# Reading a nanobody's interface with a BrnT family toxin

A phenylalanine ends the chain of the target, a BrnT family toxin from Pseudomonadota, and offered the starting nanobody an aromatic surface beside a stretch of loop and strand. No binding was measured here; every structure and outcome is a prediction.

Target sequence: MSGGADTKLEWDQAKAETNEAKHGVSFERARASEFDTALIVEDDRADYGETRLVAIGLIGSRVHVIVYTERGDTCRVISLRKANRREIDIYVQSF

Starting nanobody: QVQLVESGGGSVQAGGSLRLSCAASGKTSSRYVYGWFRQAPGKEREGVAALRKEDGSTYYADSVKGRFTVSLDNAKNTVYLQMNSLKPEDTALYYCAAGYVSGDLWLRPGRYNYWGQGTQVTVSA

Numbering runs sequentially along each chain. The binder's CDR3 initially reached from that phenylalanine, target F95, to target I40, E42 and L53, while CDR1 met target E42, E70 and G72. All mutations were in the binder, and each mutant was made from and compared with the best design so far, called the parent.

## 1. R108F

The affinity prediction for R108F, in CDR3, was an improvement over the parent. Both side chains lay against target F95, but a ring probably made a better partner for it than a flexible, charged arginine. Elsewhere, binder K27 gained a hydrogen bond to target T51, and binder R111 lost one to the target's S94 backbone. This mutant became the parent.

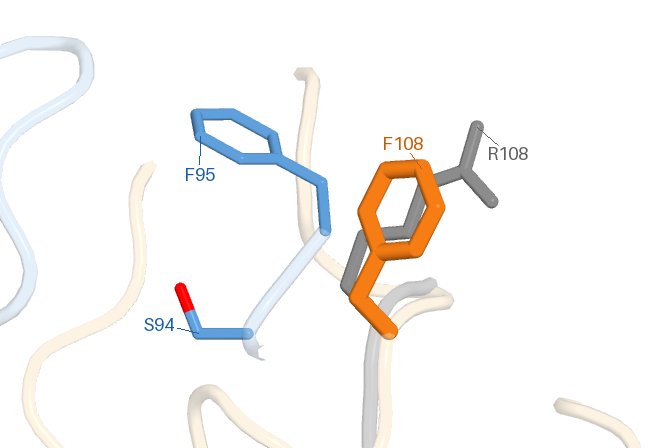
R108F near target S94 and F95, with the old side chain gray, the new one orange and target residues blue. In every panel, a dashed line is a polar contact in that particular model; the text goes by what most predictions agree on, which may be fewer bonds.

## 2. R111M

Judged against the parent, the R111M mutant's predicted hold on the target was far looser. This CDR3 arginine had hydrogen-bonded to target S94 and to the backbone of T37 and A38, while resting on L39 and F95. Methionine touched L39, S94 and F95 but made none of those bonds, a plausible cost in this parent. It was set aside.

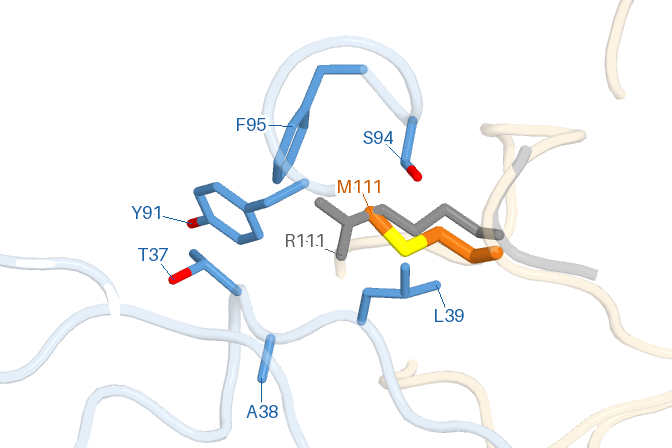
R111M near target T37, A38, L39, S94 and F95.

## 3. L105I

L105I in CDR3 was expected to lower affinity. Leucine had leaned on target F95, whereas isoleucine met T37. Binder D104 also came close to target D36, and the K27 bond to target T51 disappeared. Repulsion between the two aspartates may have contributed, and the parent was kept.

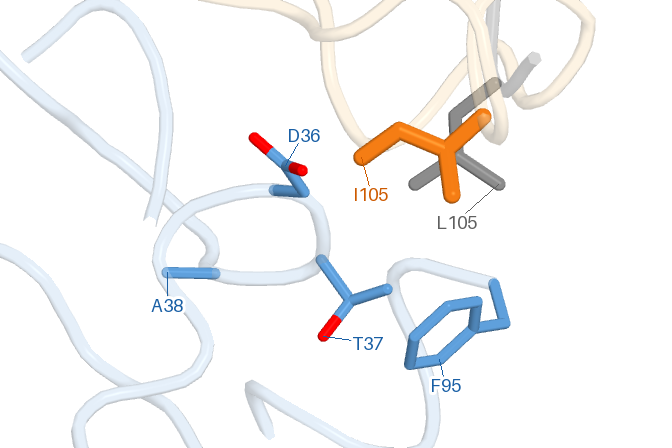
L105I near target D36, T37 and F95.

## 4. N113S

Carrying N113S, the binder was probably stronger than its parent. The CDR3 asparagine had hydrogen-bonded to the backbone of target I40, while the shorter serine only grazed I40 and V41. The contacts did not explain the gain. The mutation was carried forward alongside R108F.

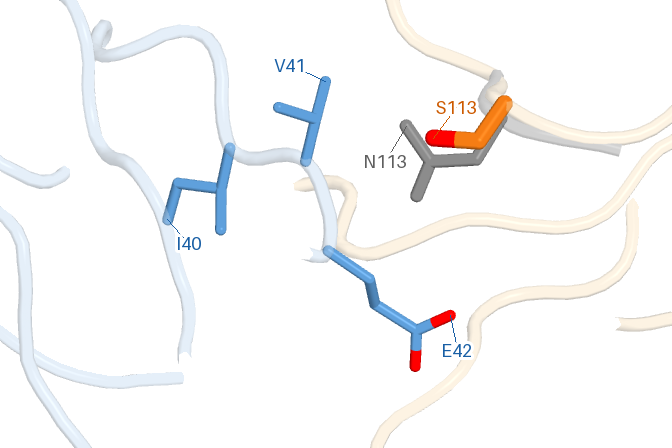
N113S near target I40, V41 and E42.

## 5. D104I, L105T and R111M

With D104I, L105T and R111M together in CDR3, predicted engagement with the target intensified. Binder D104 had made no lasting contact, but I104 settled against target D36. T105 kept leucine's contact with target T37 and gave up F95. M111 again exchanged arginine's hydrogen bonds for packing alone, against target L39, S94 and F95.

Removing a negative charge near D36 may have helped, although no mutation could be credited individually. R111M had been costly in mutant 2, so its effect was either outweighed or altered by the other changes. This mutant became the parent.

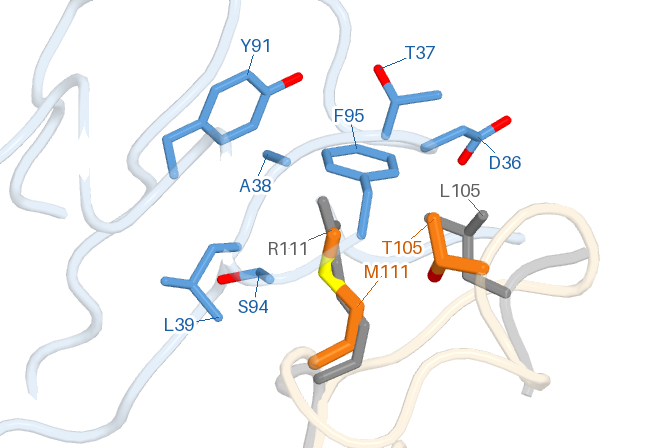
R111M and L105T near target D36, T37, L39, S94 and F95.

## 6. T105L, F108R and M111R

With T105L, F108R and M111R, which restored three starting residues, computed affinity decreased sharply. L105 moved from target T37 to F95, R108 stayed against F95, and R111 regained hydrogen bonds to T37, A38 and S94. A richer hydrogen-bond network evidently did not guarantee a better design. Undoing R108F may have mattered, but the three effects could not be separated, and the parent stood.

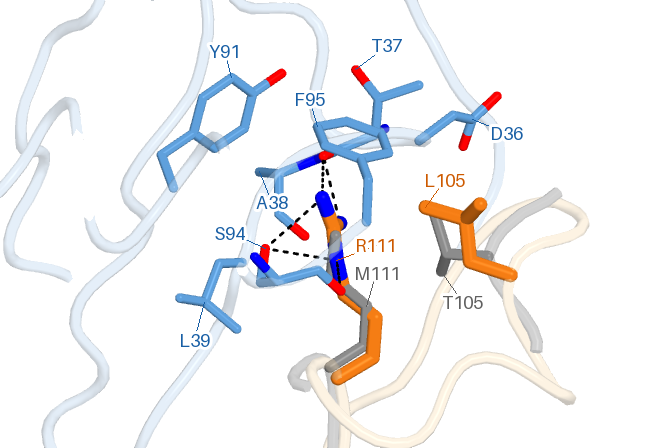
M111R and T105L near target T37, A38, L39, S94 and F95.

## 7. R31V

The affinity prediction for R31V, in CDR1, was a steep decline from the parent. Arginine had formed salt bridges with target E70 and D73 and a hydrogen bond to the G72 backbone. Short, uncharged valine can offer neither interaction, which probably explained why the mutant could not be placed reliably on the target. R31 was retained.

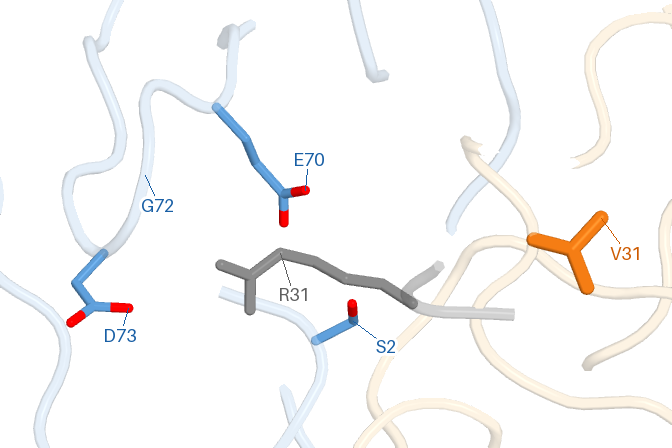
R31V overlaid on the parent's pose, near target E70, G72 and D73.

## 8. R31S, I104L and G110R

With R31S, I104L and G110R, the modelled hold was much looser than the parent's, and no dependable binding arrangement emerged. Serine removed the charge facing target E70 and D73. In CDR3, leucine reshaped the side chain beside target D36, and arginine added bulk where glycine had skimmed L39 and S94. Mutant 7 suggested that losing R31 could have been enough. None was kept.

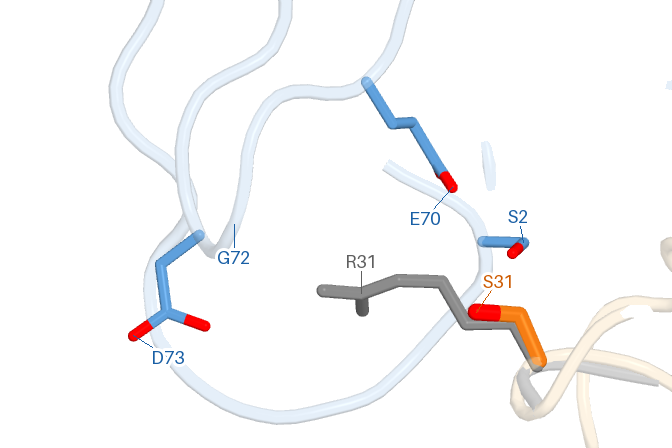
R31S overlaid on the parent's pose, near target E70, G72 and D73.

## 9. Y100P

Y100P in CDR3 was expected to lower affinity greatly. The tyrosine had covered target I40, E42 and L53, a strand surface with considerable hydrophobic character. Proline lacks that reach and also constrains the backbone, either of which could have left the mutant's placement as uncertain as it was. The parent remained.

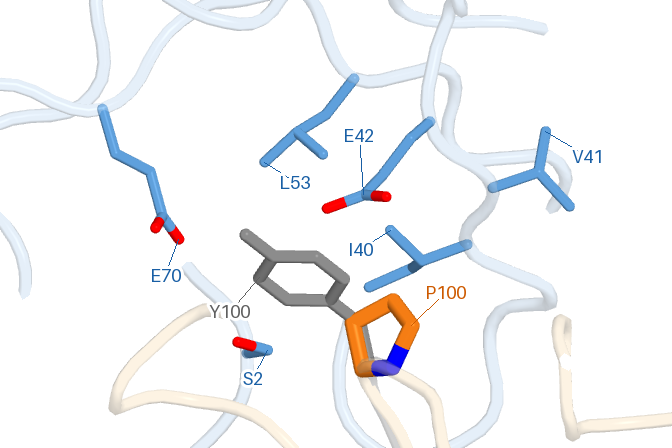
Y100P overlaid on the parent's pose, near target I40, E42 and L53.

## 10. T105H

Carrying T105H, the binder was probably far weaker than its parent. Threonine had touched only target T37; histidine also reached F95 and hydrogen-bonded to the D36 backbone. However, binder R31 lost its salt bridge with target D73. The larger ring may have shifted the binder at the expense of that distant contact, so T105 stayed.

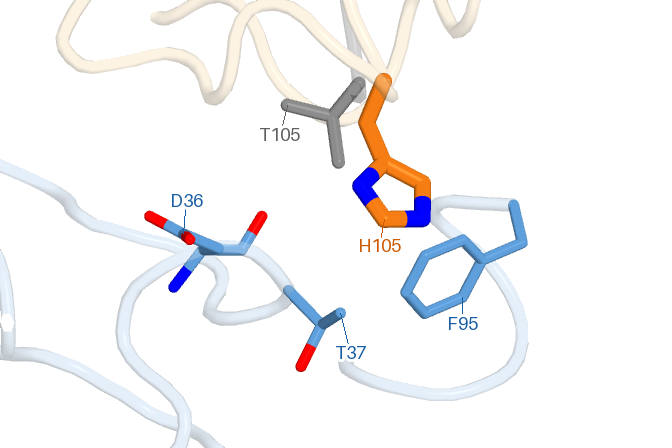
T105H near target D36, T37 and F95.

## 11. M111I

With M111I, predicted engagement faded markedly, leaving no trustworthy model of the complex. Methionine had fitted against target L39, S94 and F95. Isoleucine is also hydrophobic, but it is shorter and branches beside the backbone, so this spot may need a long, flexible side chain, as methionine and arginine both are. The mutation was dropped.

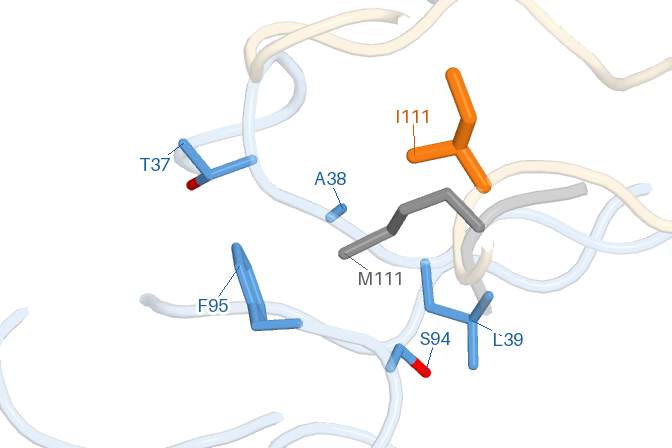
M111I overlaid on the parent's pose, near target L39, S94 and F95.

## 12. Y100N

The Y100N mutant's computed affinity decreased greatly, and its position on the target was unresolved. Small, polar asparagine probably could not replace tyrosine's cover of target I40, E42 and L53. Since it lacks proline's backbone restriction, the missing aromatic ring was the simpler explanation for both results. Y100 was kept.

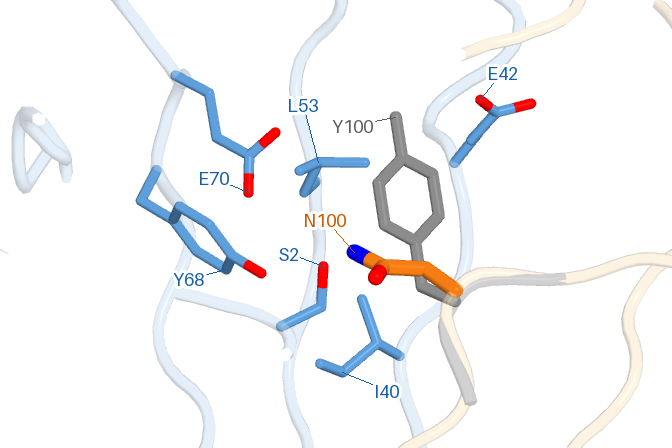
Y100N overlaid on the parent's pose, near target I40, E42 and L53.

## 13. F108Y

The affinity prediction for F108Y showed no real departure from the parent. Tyrosine lay against target F95 just as phenylalanine had, suggesting that the ring did the work and the hydroxyl was merely tolerated. With no clear gain, F108 remained.

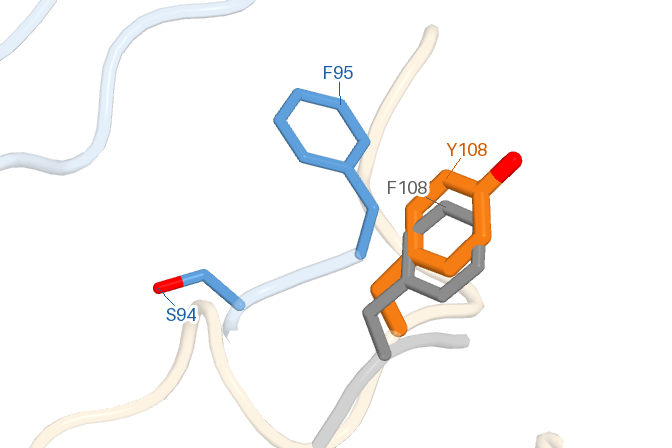
F108Y near target S94 and F95.

## 14. R31G, Y32Q and R52E

With R31G, Y32Q and R52E, the predicted hold was far looser than the parent's, and no convincing complex was found. Glycine removed the side chain bridging to target E70 and D73. Glutamine replaced a CDR1 tyrosine that had both touched and hydrogen-bonded to target E42, while R52 in CDR2 had had no stable partner. Losing R31 was again a plausible cause, leaving the other effects unknown. All were discarded.

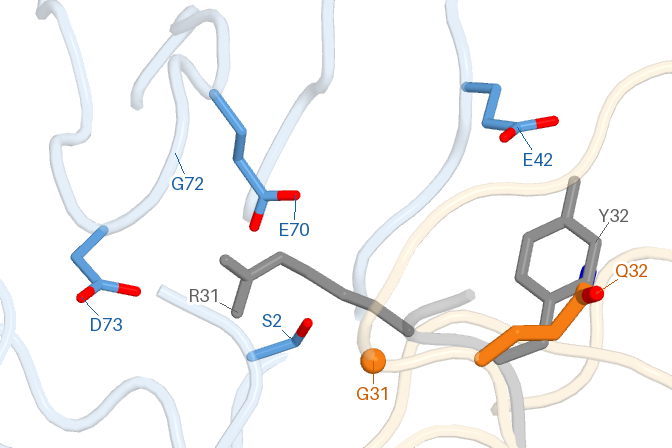
R31G and Y32Q overlaid on the parent's pose, near target E42, E70, G72 and D73.

## 15. R52Y

R52Y was expected to leave affinity essentially intact. Neither side chain at this CDR2 position kept in contact with the target, which was probably why exchanging a charge for a ring mattered so little. The parent was unchanged.

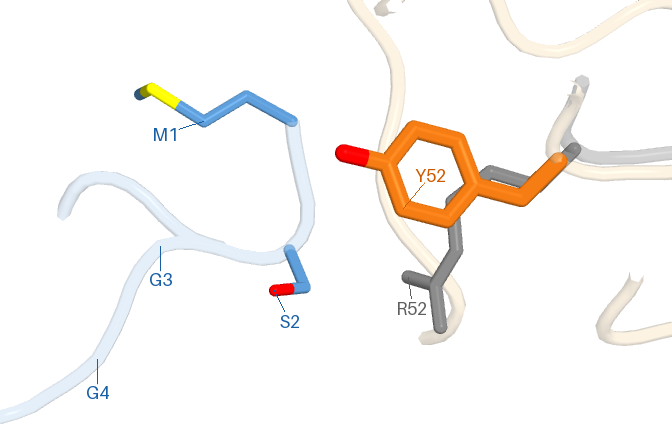
R52Y with target M1, S2, G3 and G4.

## 16. Y32N, T105K and M111L

Carrying Y32N, T105K and M111L, the binder was probably much weaker than its parent and could not be positioned with confidence. Asparagine removed the ring against target E42, lysine put a long, charged chain beside T37, and leucine replaced methionine against L39, S94 and F95. The result echoed mutants 10 and 11 but singled out no cause. None was carried forward.

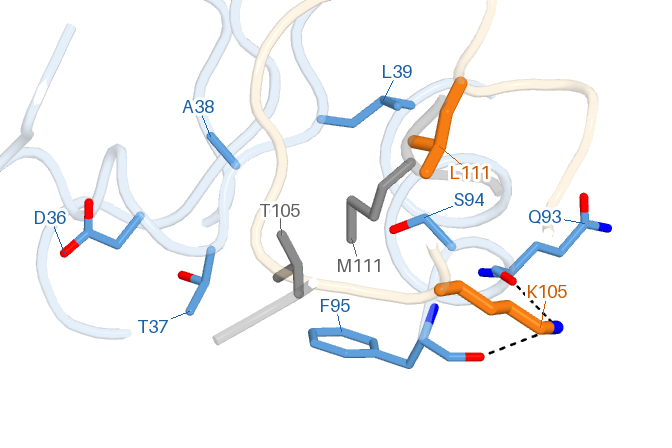
M111L and T105K overlaid on the parent's pose, near target T37, L39, S94 and F95.

## 17. S30V

With S30V in CDR1, predicted engagement remained about steady. Unlike neighbouring R31, neither serine nor valine made a persistent target contact. Binder I104 picked up a contact with target T37, without evident benefit, and S30 was retained.

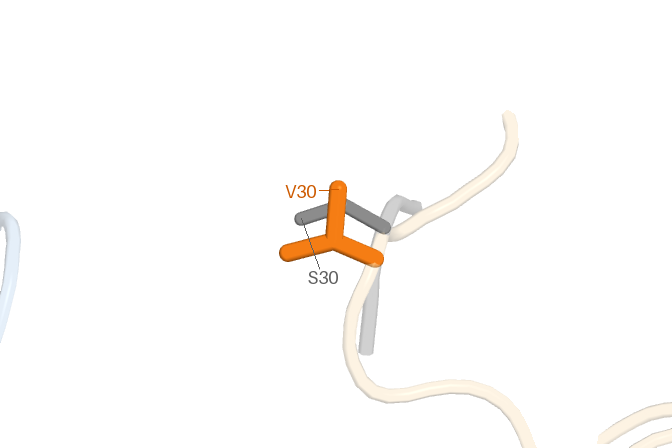
S30V, with no target residue close enough to be drawn.

## 18. Y100F

The Y100F mutant's computed affinity was roughly maintained. Phenylalanine covered target I40, E42 and L53 as tyrosine had, and binder I104 again reached target T37. Together with the proline and asparagine mutants, this pointed to the ring as the important feature and the hydroxyl as dispensable. The parent was kept.

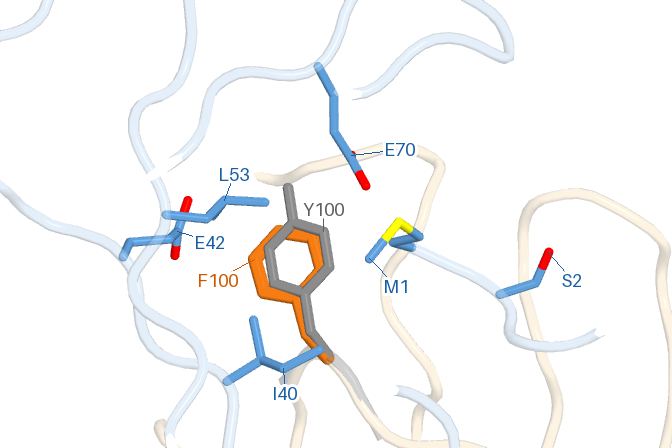
Y100F near target I40, E42 and L53.

## The resulting design and what this target wants

The best design was mutant 5, carrying D104I, L105T, R108F, R111M and N113S. It was predicted to bind far better than the starting nanobody, with a confidently modelled interface.

Final sequence: QVQLVESGGGSVQAGGSLRLSCAASGKTSSRYVYGWFRQAPGKEREGVAALRKEDGSTYYADSVKGRFTVSLDNAKNTVYLQMNSLKPEDTALYYCAAGYVSGITWLFPGMYSYWGQGTQVTVSA

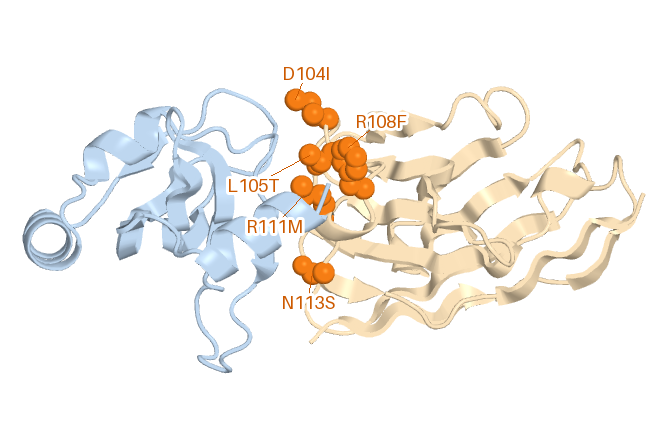
The final complex, with the target pale blue, the binder pale orange and side chains that differ from the start as orange spheres.

The predictions favored arginine at binder position 31, facing target E70, G72 and D73, and aromatic rings at 100, over target I40, E42 and L53, and at 108, against target F95. Phenylalanine and tyrosine served about equally at both ring positions. Binder Y32 and Y114 hydrogen-bonded to target E42, and binder S102 to the D36 backbone, although none was tested alone.

Along target D36, T37 and L39, the predictions favored binder I104, T105 and M111 as a set: an uncharged residue beside the aspartate, a compact one beside the threonine, and a flexible hydrophobic chain reaching L39, S94 and F95. Serine was preferred to asparagine at binder 113, while 30 and 52 tolerated the single substitutions tried.

They argued against removing R31, losing the ring at 100, placing histidine at 105 or isoleucine at 111, and introducing M111 without its accompanying changes. Extra hydrogen bonds were not, by themselves, a reliable sign of a better design.